Antibody Fv against a MoaD/ThiS family protein: substitutions and predicted binding

The target is a MoaD/ThiS family protein from Nitrososphaerota.

Target sequence: MMAVHEDSMIKVSVDYVALIADLMSKHREIIELPRGSSVKDLINKLVARSNGLKDILQEIGVIVIVNGLSSKSNKVLNDGDKVVLLPPASGG

Starting antibody, VH then VL, each numbered sequentially: VH: EVQLVESGGGLVQPGGSLRLSCAASGYDINDNPIHWVRQAPGKGLEWVGMIDLLLNEIRFNPNFKDRFTISADTSKNTAYLQMNSLRAEDTAVYYCATYKPGINGFAYWGQGTLVTVSS VL: DIQMTQSPSSLSASVGDRVTITCKSSQSLLFSYINLDRLAWYQQKPGKAPKLLIYWATSLQSGVPSRFSGSGSGTDFTLTISSLQPEDFATYYCQQLEGNVATFGQGTKVEIK

Folding the sequences together gives this model.
Amino acid sequence: MMAVHEDSMIKVSVDYVALIADLMSKHREIIELPRGSSVKDLINKLVARSNGLKDILQEIGVIVIVNGLSSKSNKVLNDGDKVVLLPPASGG
Amino acid sequence: EVQLVESGGGLVQPGGSLRLSCAASGYDINDNPIHWVRQAPGKGLEWVGMIDLLLNEIRFNPNFKDRFTISADTSKNTAYLQMNSLRAEDTAVYYCATYKPGINGFAYWGQGTLVTVSS
Amino acid sequence: DIQMTQSPSSLSASVGDRVTITCKSSQSLLFSYINLDRLAWYQQKPGKAPKLLIYWATSLQSGVPSRFSGSGSGTDFTLTISSLQPEDFATYYCQQLEGNVATFGQGTKVEIK
């Protein structure tokens, strides 16, 4: 008997703030990722859906918050994690 | 505080090879790209290329695409510029640089490392 | 692919003068998502790394004296030094950055009389 997807996948909620919400045309969504996926893997999945997000990442960057804490791109995500994407503070 | 330190410059003969290092501190190179910029004696700034580990991108000025490669070692927070088939016109100070988030420009520069290609 | 042309290539001026350097790009530098131009200005003194002065065409970098200002949009940009000081002897570069690809202008050398 095959364990089909439950142990192989996680779901994270992603909130989009300010400019990022405008680019994504939504404020929140649930993203399904393979277990063991990182913030980098999430970002690249979202970039594949939005050229605007790719442009922002190339030009100014994005701040990633996981469960209320600033996170690096190599952080491993867990099922049920709450992710927030927001633009960097402009002007420094 | 963000700091970039280049190393690996020196004297090399035409046709030779040299690997430059850009050691970053104060930020994670997985999160912000590293750019390489060079300046020949008495000349202006010339962009060489970049590595963006977040987006899995490497880009080059077309003038260098066949001779130079860029890589990184994330465990050392260090980017590398591998230069092959060096020519006299590659003599320059080589800088690495990166952005500050939200700023479209190189807010952080290393002090540069001199590469001299001569017989 | 974007070409950046600065003028003049050099100039001499006295302390207290207003100095203007222009930069023209072969294409519009507008980043439409935030309605800002992808243009930076750098100062470089001999033997030193470049120093960022202006980003997004008009924004003054932290720690840069207020006598420096940037203006312009689209393809035409200007760096102004409102009252030239002895420490402003340097070469100035404009630079575009689009899609992680950078192009510098050829530079403008400013000499103090």
């Amino acid at each position: 008997m095959m364990a089909v997807h439950e142990d192989s996948m996680i779901k994270v909620s992603v909130d989009y703030v300010a400019l990022i919400a405008d680019l994504m045309s939504k404020h929140r969504e649930i993203i399904e990722l393979p277990r063991g996926s990182s913030v980098k893997d999430l970002i690249n999945k979202l970039v594949a859906r939005s050229n605007g997000l790719k442009d922002i990442l190339q030009e100014i960057g994005v701040i990633v918050i996981v469960n209320g804490l600033s996170s690096k791109s190599n952080k491993v995500l867990n099922d049920g994690d709450k992710v927030v994407l927001l633009p960097p503070a402009s002007g420094g | 505080e963000v700091q970039l330190v280049e190393s690996g410059g020196g004297l090399v003969q035409p046709g030779g090879s040299l690997r430059l290092s850009c050691a970053a501190s104060g930020y994670d190179i997985n999160d912000n790209p590293i750019h390489w910029v060079r300046q020949a004696p008495g000349k202006g700034l010339e962009w060489v290329g970049m590595i963006d580990l977040l987006l899995n991108e490497i880009r080059f000025n077309p003038n260098f695409k066949d001779r130079f490669t860029i890589s990184a070692d994330t465990s050392k927070n260090t980017a590398y510029l591998q230069m092959n088939s060096l020519r006299a016109e590659d003599t320059a100070v080589y800088y690495c640089a990166t952005y500050k988030p939200g700023i479209n420009g190189f807010a952080y520069w290393g002090q540069g490392t001199l590469v001299t290609v001569s017989s | 692919d974007i070409q950046m042309t600065q003028s003049p290539s050099s100039l001499s001026a006295s302390v207290g003068d207003r100095v203007t350097i222009t930069c023209k790009s072969s294409q519009s530098l507008l980043f439409s998502y935030i309605n800002l131009d992808r243009l930076a200005w750098y100062q470089q003194k001999p033997g030193k790394a470049p120093k960022l002065l202006i980003y997004w065409a008009t924004s003054l970098q932290s720690g840069v004296p207020s006598r420096f200002s940037g203006s312009g949009s689209g393809t035409d940009f200007t760096l102004t030094i409102s009252s030239l000081q002895p420490e402003d002897f340097a070469t100035y570069y404009c630079q575009q950055l689009e899609g992680n690809v950078a192009t510098f202008g050829q530079g403008t050398k400013v000499e103090i009389k």

Every structure and every binding effect described here was computed; none was measured at the bench.

1. For VH L54F, the model expected binding to fall sharply, so the parent stayed as it was. L54 sits in CDR-H2, where its side chain lay against K40 and I43 of the target and its backbone hydrogen-bonded to N44. The model could not place F54 with any confidence, so there are no new contacts to compare. One possible reading is that the bulkier aromatic ring did not fit the space leucine had filled.

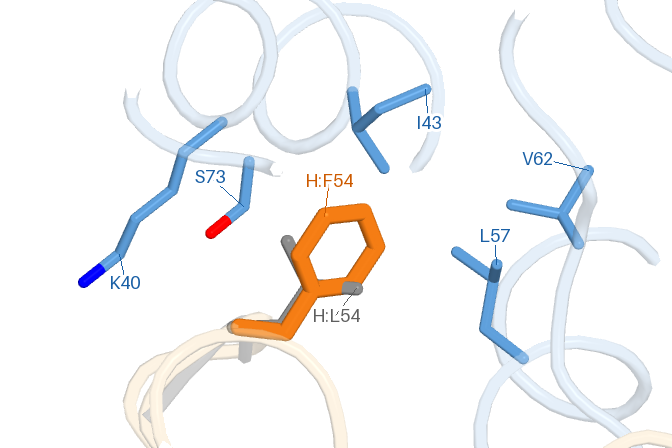
Close-up of VH L54F, with the old side chain in gray, the new one in orange and target residues K40, I43, L57, V62 and S73 in blue. Only one of the repeated predictions is pictured each time, with dashes for its possible hydrogen bonds; the text counts only contacts that most of the models share.

2. The complex formed by the target and the mutant bearing VH L54F and VL Y55W was predicted to be far looser than with the parent, which was kept. VL Y55 is a framework residue beside CDR-L2. It packed against G91 near the target's C-terminus, and its side chain hydrogen-bonded to the G91 backbone. Neither new side chain was placed reliably. L54F alone had already been predicted to cost a great deal, so the effect of Y55W cannot be read from this pair.

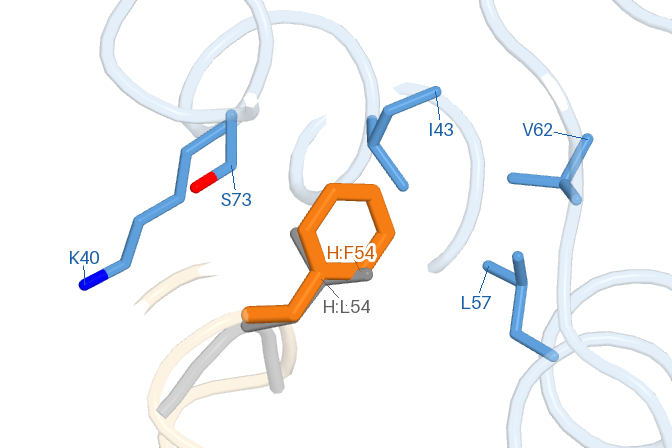
Close-up of VH L54F in the double mutant, with target residues K40, I43, L57, V62 and S73.

3. VH L53I and L54E, when placed together in the parent, were predicted to shift binding strongly in the unfavorable direction, and neither was carried forward. Both residues are in CDR-H2. L53 used its backbone to hydrogen-bond to K40, while L54 made the contacts described above. The model gave no trustworthy position for I53 or E54. Glutamate's charge may have been a poor substitute for a greasy side chain beside I43, but the pair does not show which substitution did the damage.

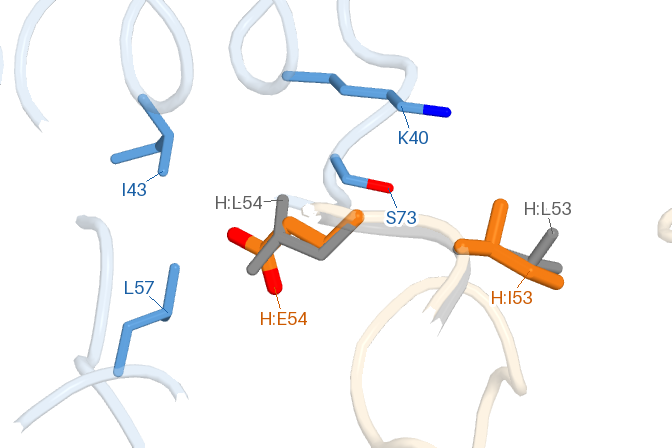
Close-up of VH L53I and L54E, with target residues K40, I43, L57 and S73.

4. For VH L54I with VL G99D, the model expected a large fall in binding, and the parent was retained. G99, in CDR-L3, hydrogen-bonded through its backbone to E59 of the target. Neither replacement was placed with confidence. An aspartate at 99 would bring negative charge close to E59, which may have been unwelcome. Isoleucine is as greasy as leucine but differently shaped, and its share of the loss remains unknown.

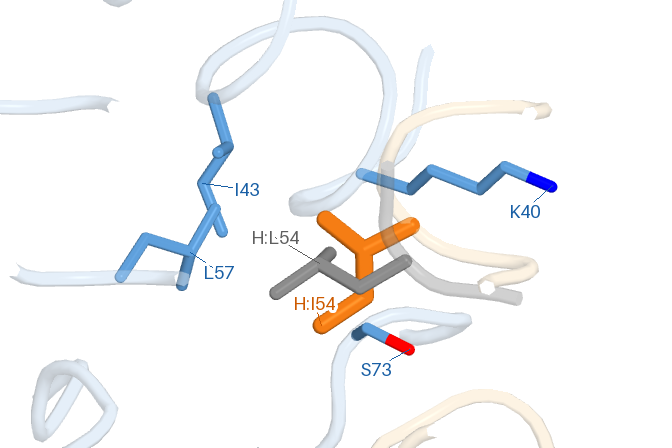
Close-up of VH L54I, with target residues K40, I43, L57 and S73.

5. The complex formed by the target and the mutant bearing VH E57N and VL Y55S was predicted to be about as tight as with the parent, which stayed in place. E57, in CDR-H2, had formed a salt bridge with K54 and a hydrogen bond to Q58; the uncharged N57 only grazed Q58. S55 lost touch with G91. Elsewhere, VH L55 no longer rested on L57, and VH N104 lost its hydrogen bond to E59. The contacts do not explain why so many losses came at so little predicted cost.

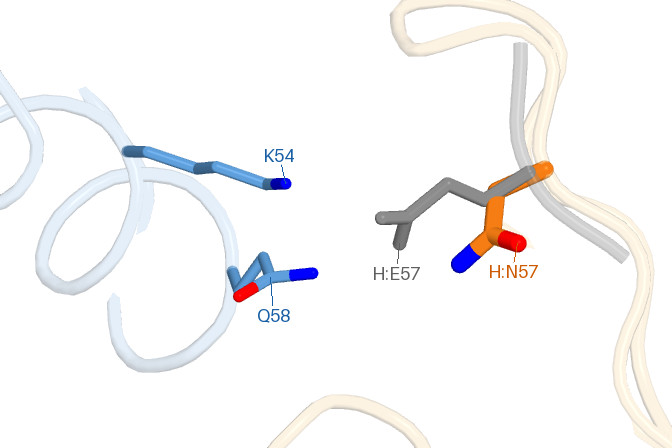
Close-up of VH E57N, with target residues K54 and Q58.

6. VL F31V, when placed in the parent, was predicted to shift binding strongly in the unfavorable direction, and it was dropped. F31 is in CDR-L1, and its ring lay across D55, I56 and E59 of the target. The model had no dependable position for V31. Valine is much smaller and has no ring, so it probably could not cover the same surface. This was a single substitution, so the predicted loss belongs to it alone.

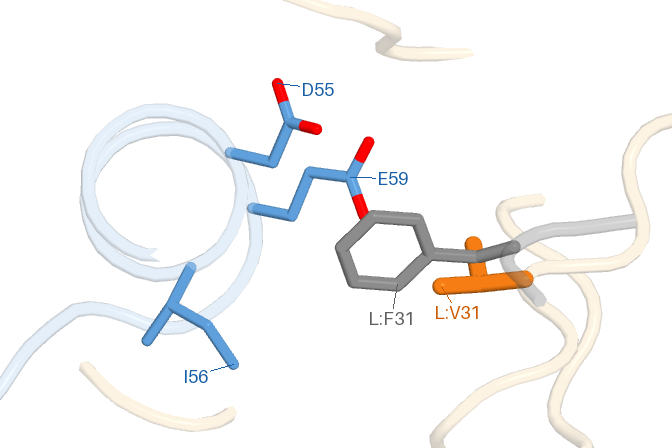
Close-up of VL F31V, with target residues D55, I56 and E59.

7. For VH L54A and Y99S with VL Y33P and R38N, the model expected binding to fall sharply, and the parent did not change. Y99, in CDR-H3, had only skimmed Q58. The two VL residues, both in CDR-L1, did more: Y33 packed against L23, G52 and D55 and hydrogen-bonded to D55, while R38 formed a salt bridge with E59. None of the four new side chains was placed with confidence. Alanine is small and asparagine uncharged, so contacts were probably given up, but the loss cannot be divided among the four.

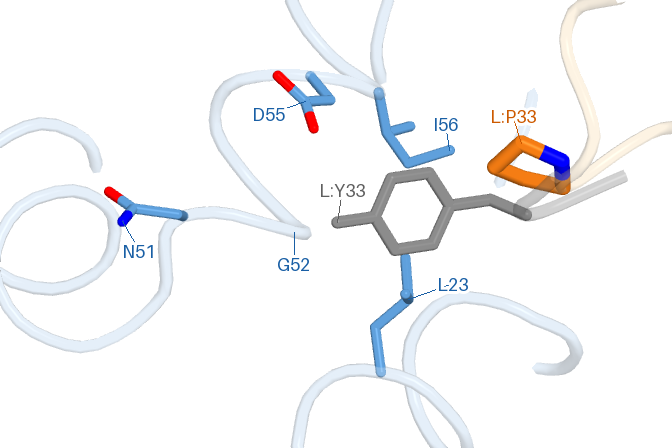
Close-up of VL Y33P, with target residues L23, N51, G52, D55 and I56.

8. The complex formed by the target and the mutant bearing VH N30S and L53E with VL Y33L and G99R was predicted to be no different, within the model's doubt, from that of the parent, which was kept. S30, in CDR-H1, kept its backbone hydrogen bond to S73 and added one from its side chain. E53 kept the backbone bond to K40. L33 still covered L23 and G52 but lost the hydrogen bond to D55, whereas R99 gained a salt bridge with D55 and packed against Q58. VH Y99 also gained a hydrogen bond to the L57 backbone, and VH N104 lost its bond to E59. These gains and losses may roughly have cancelled.

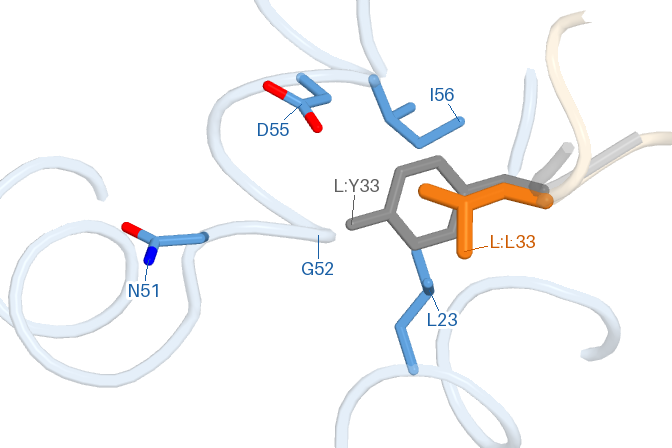
Close-up of VL Y33L, with target residues L23, N51, G52, D55 and I56.

9. VH L53F and VL G99L, when placed in the parent, were predicted to shift binding unfavorably, and they were not kept. Both positions held on to their backbone hydrogen bonds, 53 to K40 and 99 to E59. L99 even added packing against D55 and Q58. A greasy side chain against a charged and a polar residue may be a poor match, though F53 could equally have been responsible.

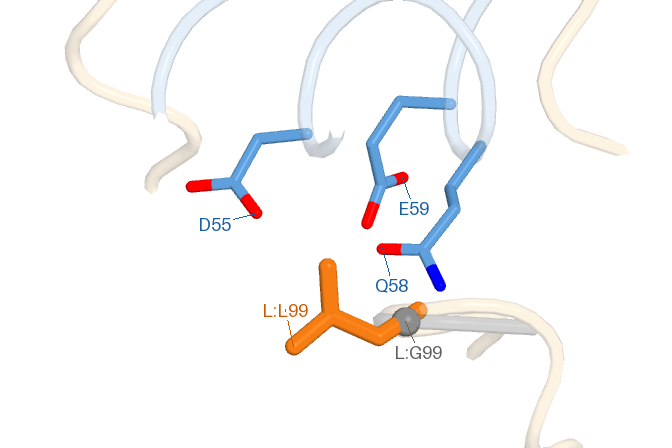
Close-up of VL G99L, with target residues D55, Q58 and E59.

10. For VH Y99P and N104P, the model expected binding to rise, and this mutant became the parent. Both residues are in CDR-H3. Y99 had only skimmed Q58, and P99 made no lasting contact. N104 had hydrogen-bonded to E59, and P104 merely grazed it. The contacts do not explain the predicted gain, and the two prolines were not tested apart.

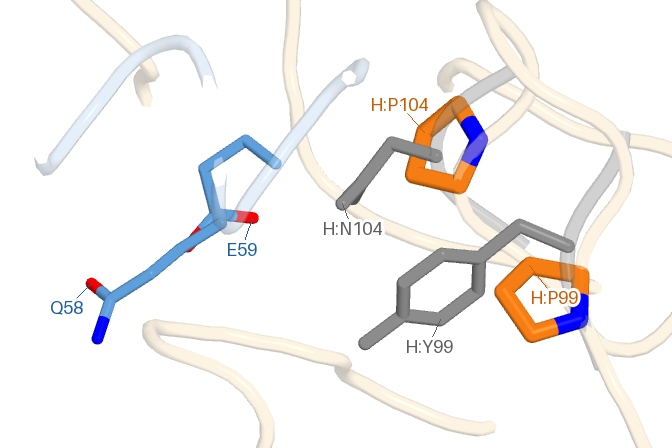
Close-up of VH Y99P and N104P, with target residues Q58 and E59.

11. The complex formed by the target and the mutant bearing VH P101F and G102P with VL L36K and E98R was predicted to be tighter than with the parent, and all four substitutions were carried forward. In CDR-H3, P101 had packed against P88; F101 instead covered E59, I60 and G61, while P102 took over P88. The backbone hydrogen bond between G102 and I60 was lost. K36, in CDR-L1, touched nothing steadily, as before, and R98, in CDR-L3, stayed at the edge of E59. The broad ring of F101 probably helped, but the four were never separated.

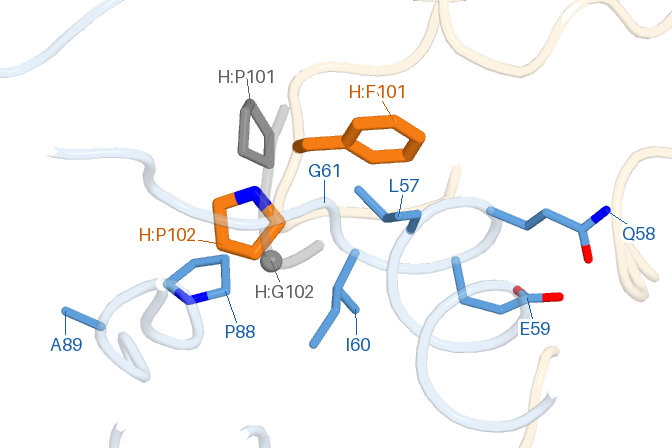
Close-up of VH P101F and G102P, with target residues L57, Q58, E59, I60, G61, P88 and A89.

12. VH D31L and VL I34W, when placed in the parent, were predicted to shift binding strongly in the unfavorable direction, so both were discarded. D31, in CDR-H1, had hydrogen-bonded to the side chain and backbone of S73; L31 could only pack there. VH D28 picked up similar bonds to S73, and W34, in CDR-L1, packed against I60. Even so, VH L54 lost its bond to N44, VH N56 its bond to K40, and VL F31 its packing on D55. Leucine's inability to hydrogen-bond through its side chain may have contributed, but W34 cannot be ruled out.

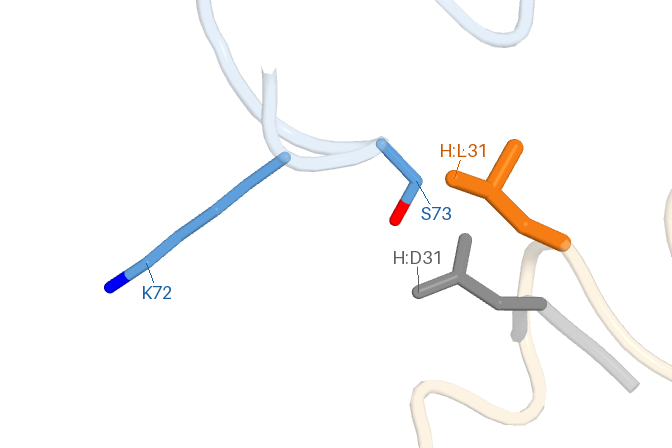
Close-up of VH D31L, with target residues K72 and S73.

13. For VL R38H, the model expected binding to hold at about the same level, and the parent kept its arginine. R38 had both packed against E59 and formed a salt bridge with it. H38 kept the packing and made a hydrogen bond in place of the salt bridge. VL F31 and I34 gained contact with I60, and VL R98 with E59. Histidine is also polar and can hydrogen-bond, which may be why it served almost as well.

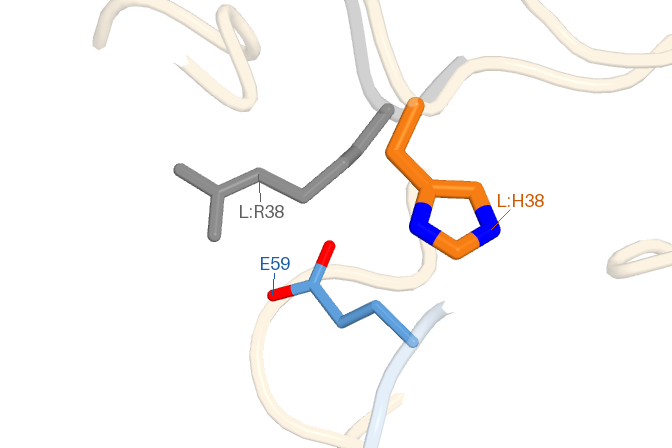
Close-up of VL R38H, with target residue E59.

14. The complex formed by the target and the mutant bearing VH L54M was predicted to be looser than with the parent, which was retained. M54 kept the backbone hydrogen bond to N44, but its side chain left K40 and I43 and lay against S73. Trading greasy I43 for polar S73 is a likely reason for the loss.

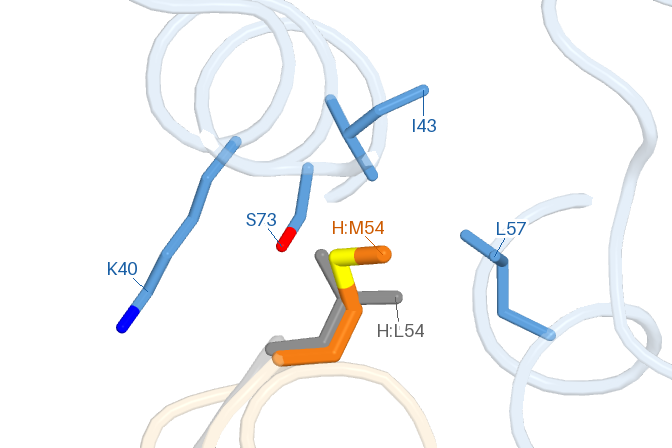
Close-up of VH L54M, with target residues K40, I43, L57 and S73.

15. VH L54E with VL K36L, R38H and N100L, when placed in the parent, was predicted to shift binding strongly in the unfavorable direction, and none of the four was kept. E54 made only marginal contact with K40, N44 and S73. L36 touched nothing steadily, H38 kept its hold on E59, and L100, in CDR-L3, still packed against Q58 as N100 had. VH E57 lost its hydrogen bond to Q58, and VH F101 moved from E59 toward I63. R38H alone had been predicted to be nearly neutral, so suspicion falls on L54E, whose charged side chain suits I43 poorly, but K36L and N100L were not isolated.

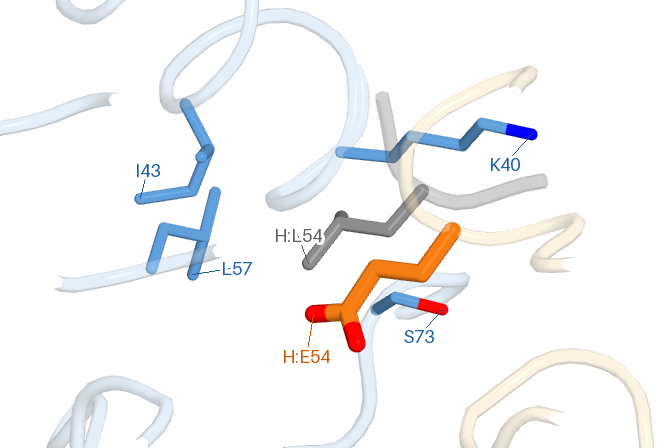
Close-up of VH L54E, with target residues K40, I43, L57 and S73.

16. For VH D52F, the model expected binding to rise, and the mutant became the parent. D52, in CDR-H2, had made no steady contact with the target. F52 reached the edge of L57 and Q58, and VH D31 gained packing against S73. Replacing a charge with a large aromatic ring near L57 may account for the gain, although the new contacts were light.

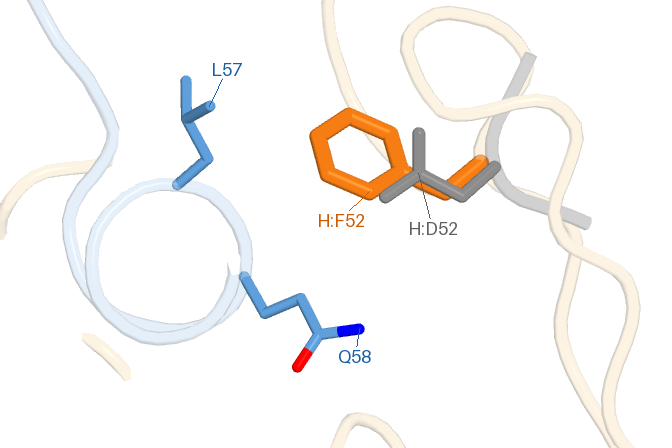
Close-up of VH D52F, with target residues L57 and Q58.

17. The complex formed by the target and the mutant bearing VH L54H was predicted to be far looser than with the parent, which stood. On paper H54 looked well placed: it kept K40, I43 and the backbone bond to N44, and added L57 and S73. The only contact lost was the packing of VL R38 against E59. The contacts therefore do not account for so large a drop, though a polar ring may sit uneasily against I43 and L57.

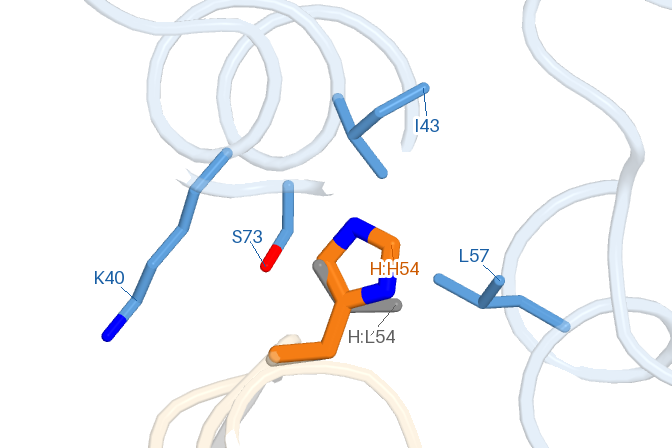
Close-up of VH L54H, with target residues K40, I43, L57 and S73.

The overall best design was the parent carrying VH D52F, Y99P, P101F, G102P and N104P with VL L36K and E98R. It was predicted to bind far better than the starting antibody.

Final sequence, VH then VL: VH: EVQLVESGGGLVQPGGSLRLSCAASGYDINDNPIHWVRQAPGKGLEWVGMIFLLLNEIRFNPNFKDRFTISADTSKNTAYLQMNSLRAEDTAVYYCATPKFPIPGFAYWGQGTLVTVSS VL: DIQMTQSPSSLSASVGDRVTITCKSSQSLLFSYINKDRLAWYQQKPGKAPKLLIYWATSLQSGVPSRFSGSGSGTDFTLTISSLQPEDFATYYCQQLRGNVATFGQGTKVEIK

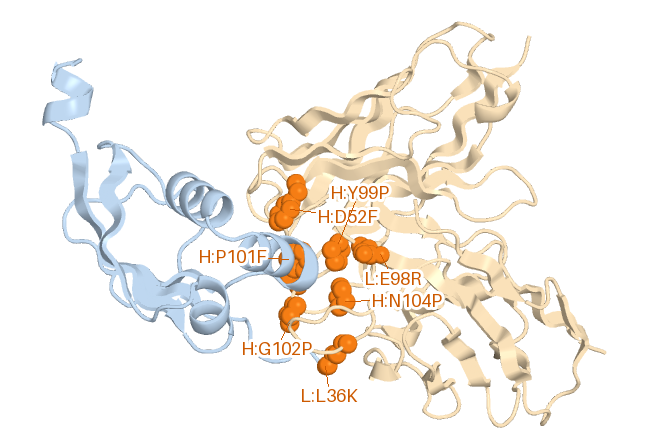
The whole final complex, with the target in pale blue, the binder in pale orange and the side chains that differ from the start shown as orange spheres.

What this target wants from a binder

The predictions favor leucine at VH 54, against K40 and I43. Every replacement tried there came out worse, whether larger, smaller, polar or charged, although only phenylalanine, methionine and histidine were tested alone. They also favor keeping the aromatic ring of VL F31 over D55, I56 and E59, since valine alone was costly.

Beside E59, VL 38 should carry a polar side chain that can bond to it: arginine or histidine. Aspartate at VH 31 suits K72 and S73, and leucine there is best avoided, though it was tested only alongside another substitution. At VL 99, the backbone bond to E59 is worth keeping. Arginine was tolerated there in a group, while leucine and aspartate appeared only in mutants that lost.

Aromatic bulk was favored at VH 52, near L57 and Q58, and probably at VH 101, over E59 to G61, with proline at 102 against P88. The case for 101 and 102 rests on a group of four, and that for prolines at 99 and 104 on a pair.

Contact lists alone are an uncertain guide: some mutants lost several contacts at little predicted cost, and H54 kept nearly all of its own yet fell far behind.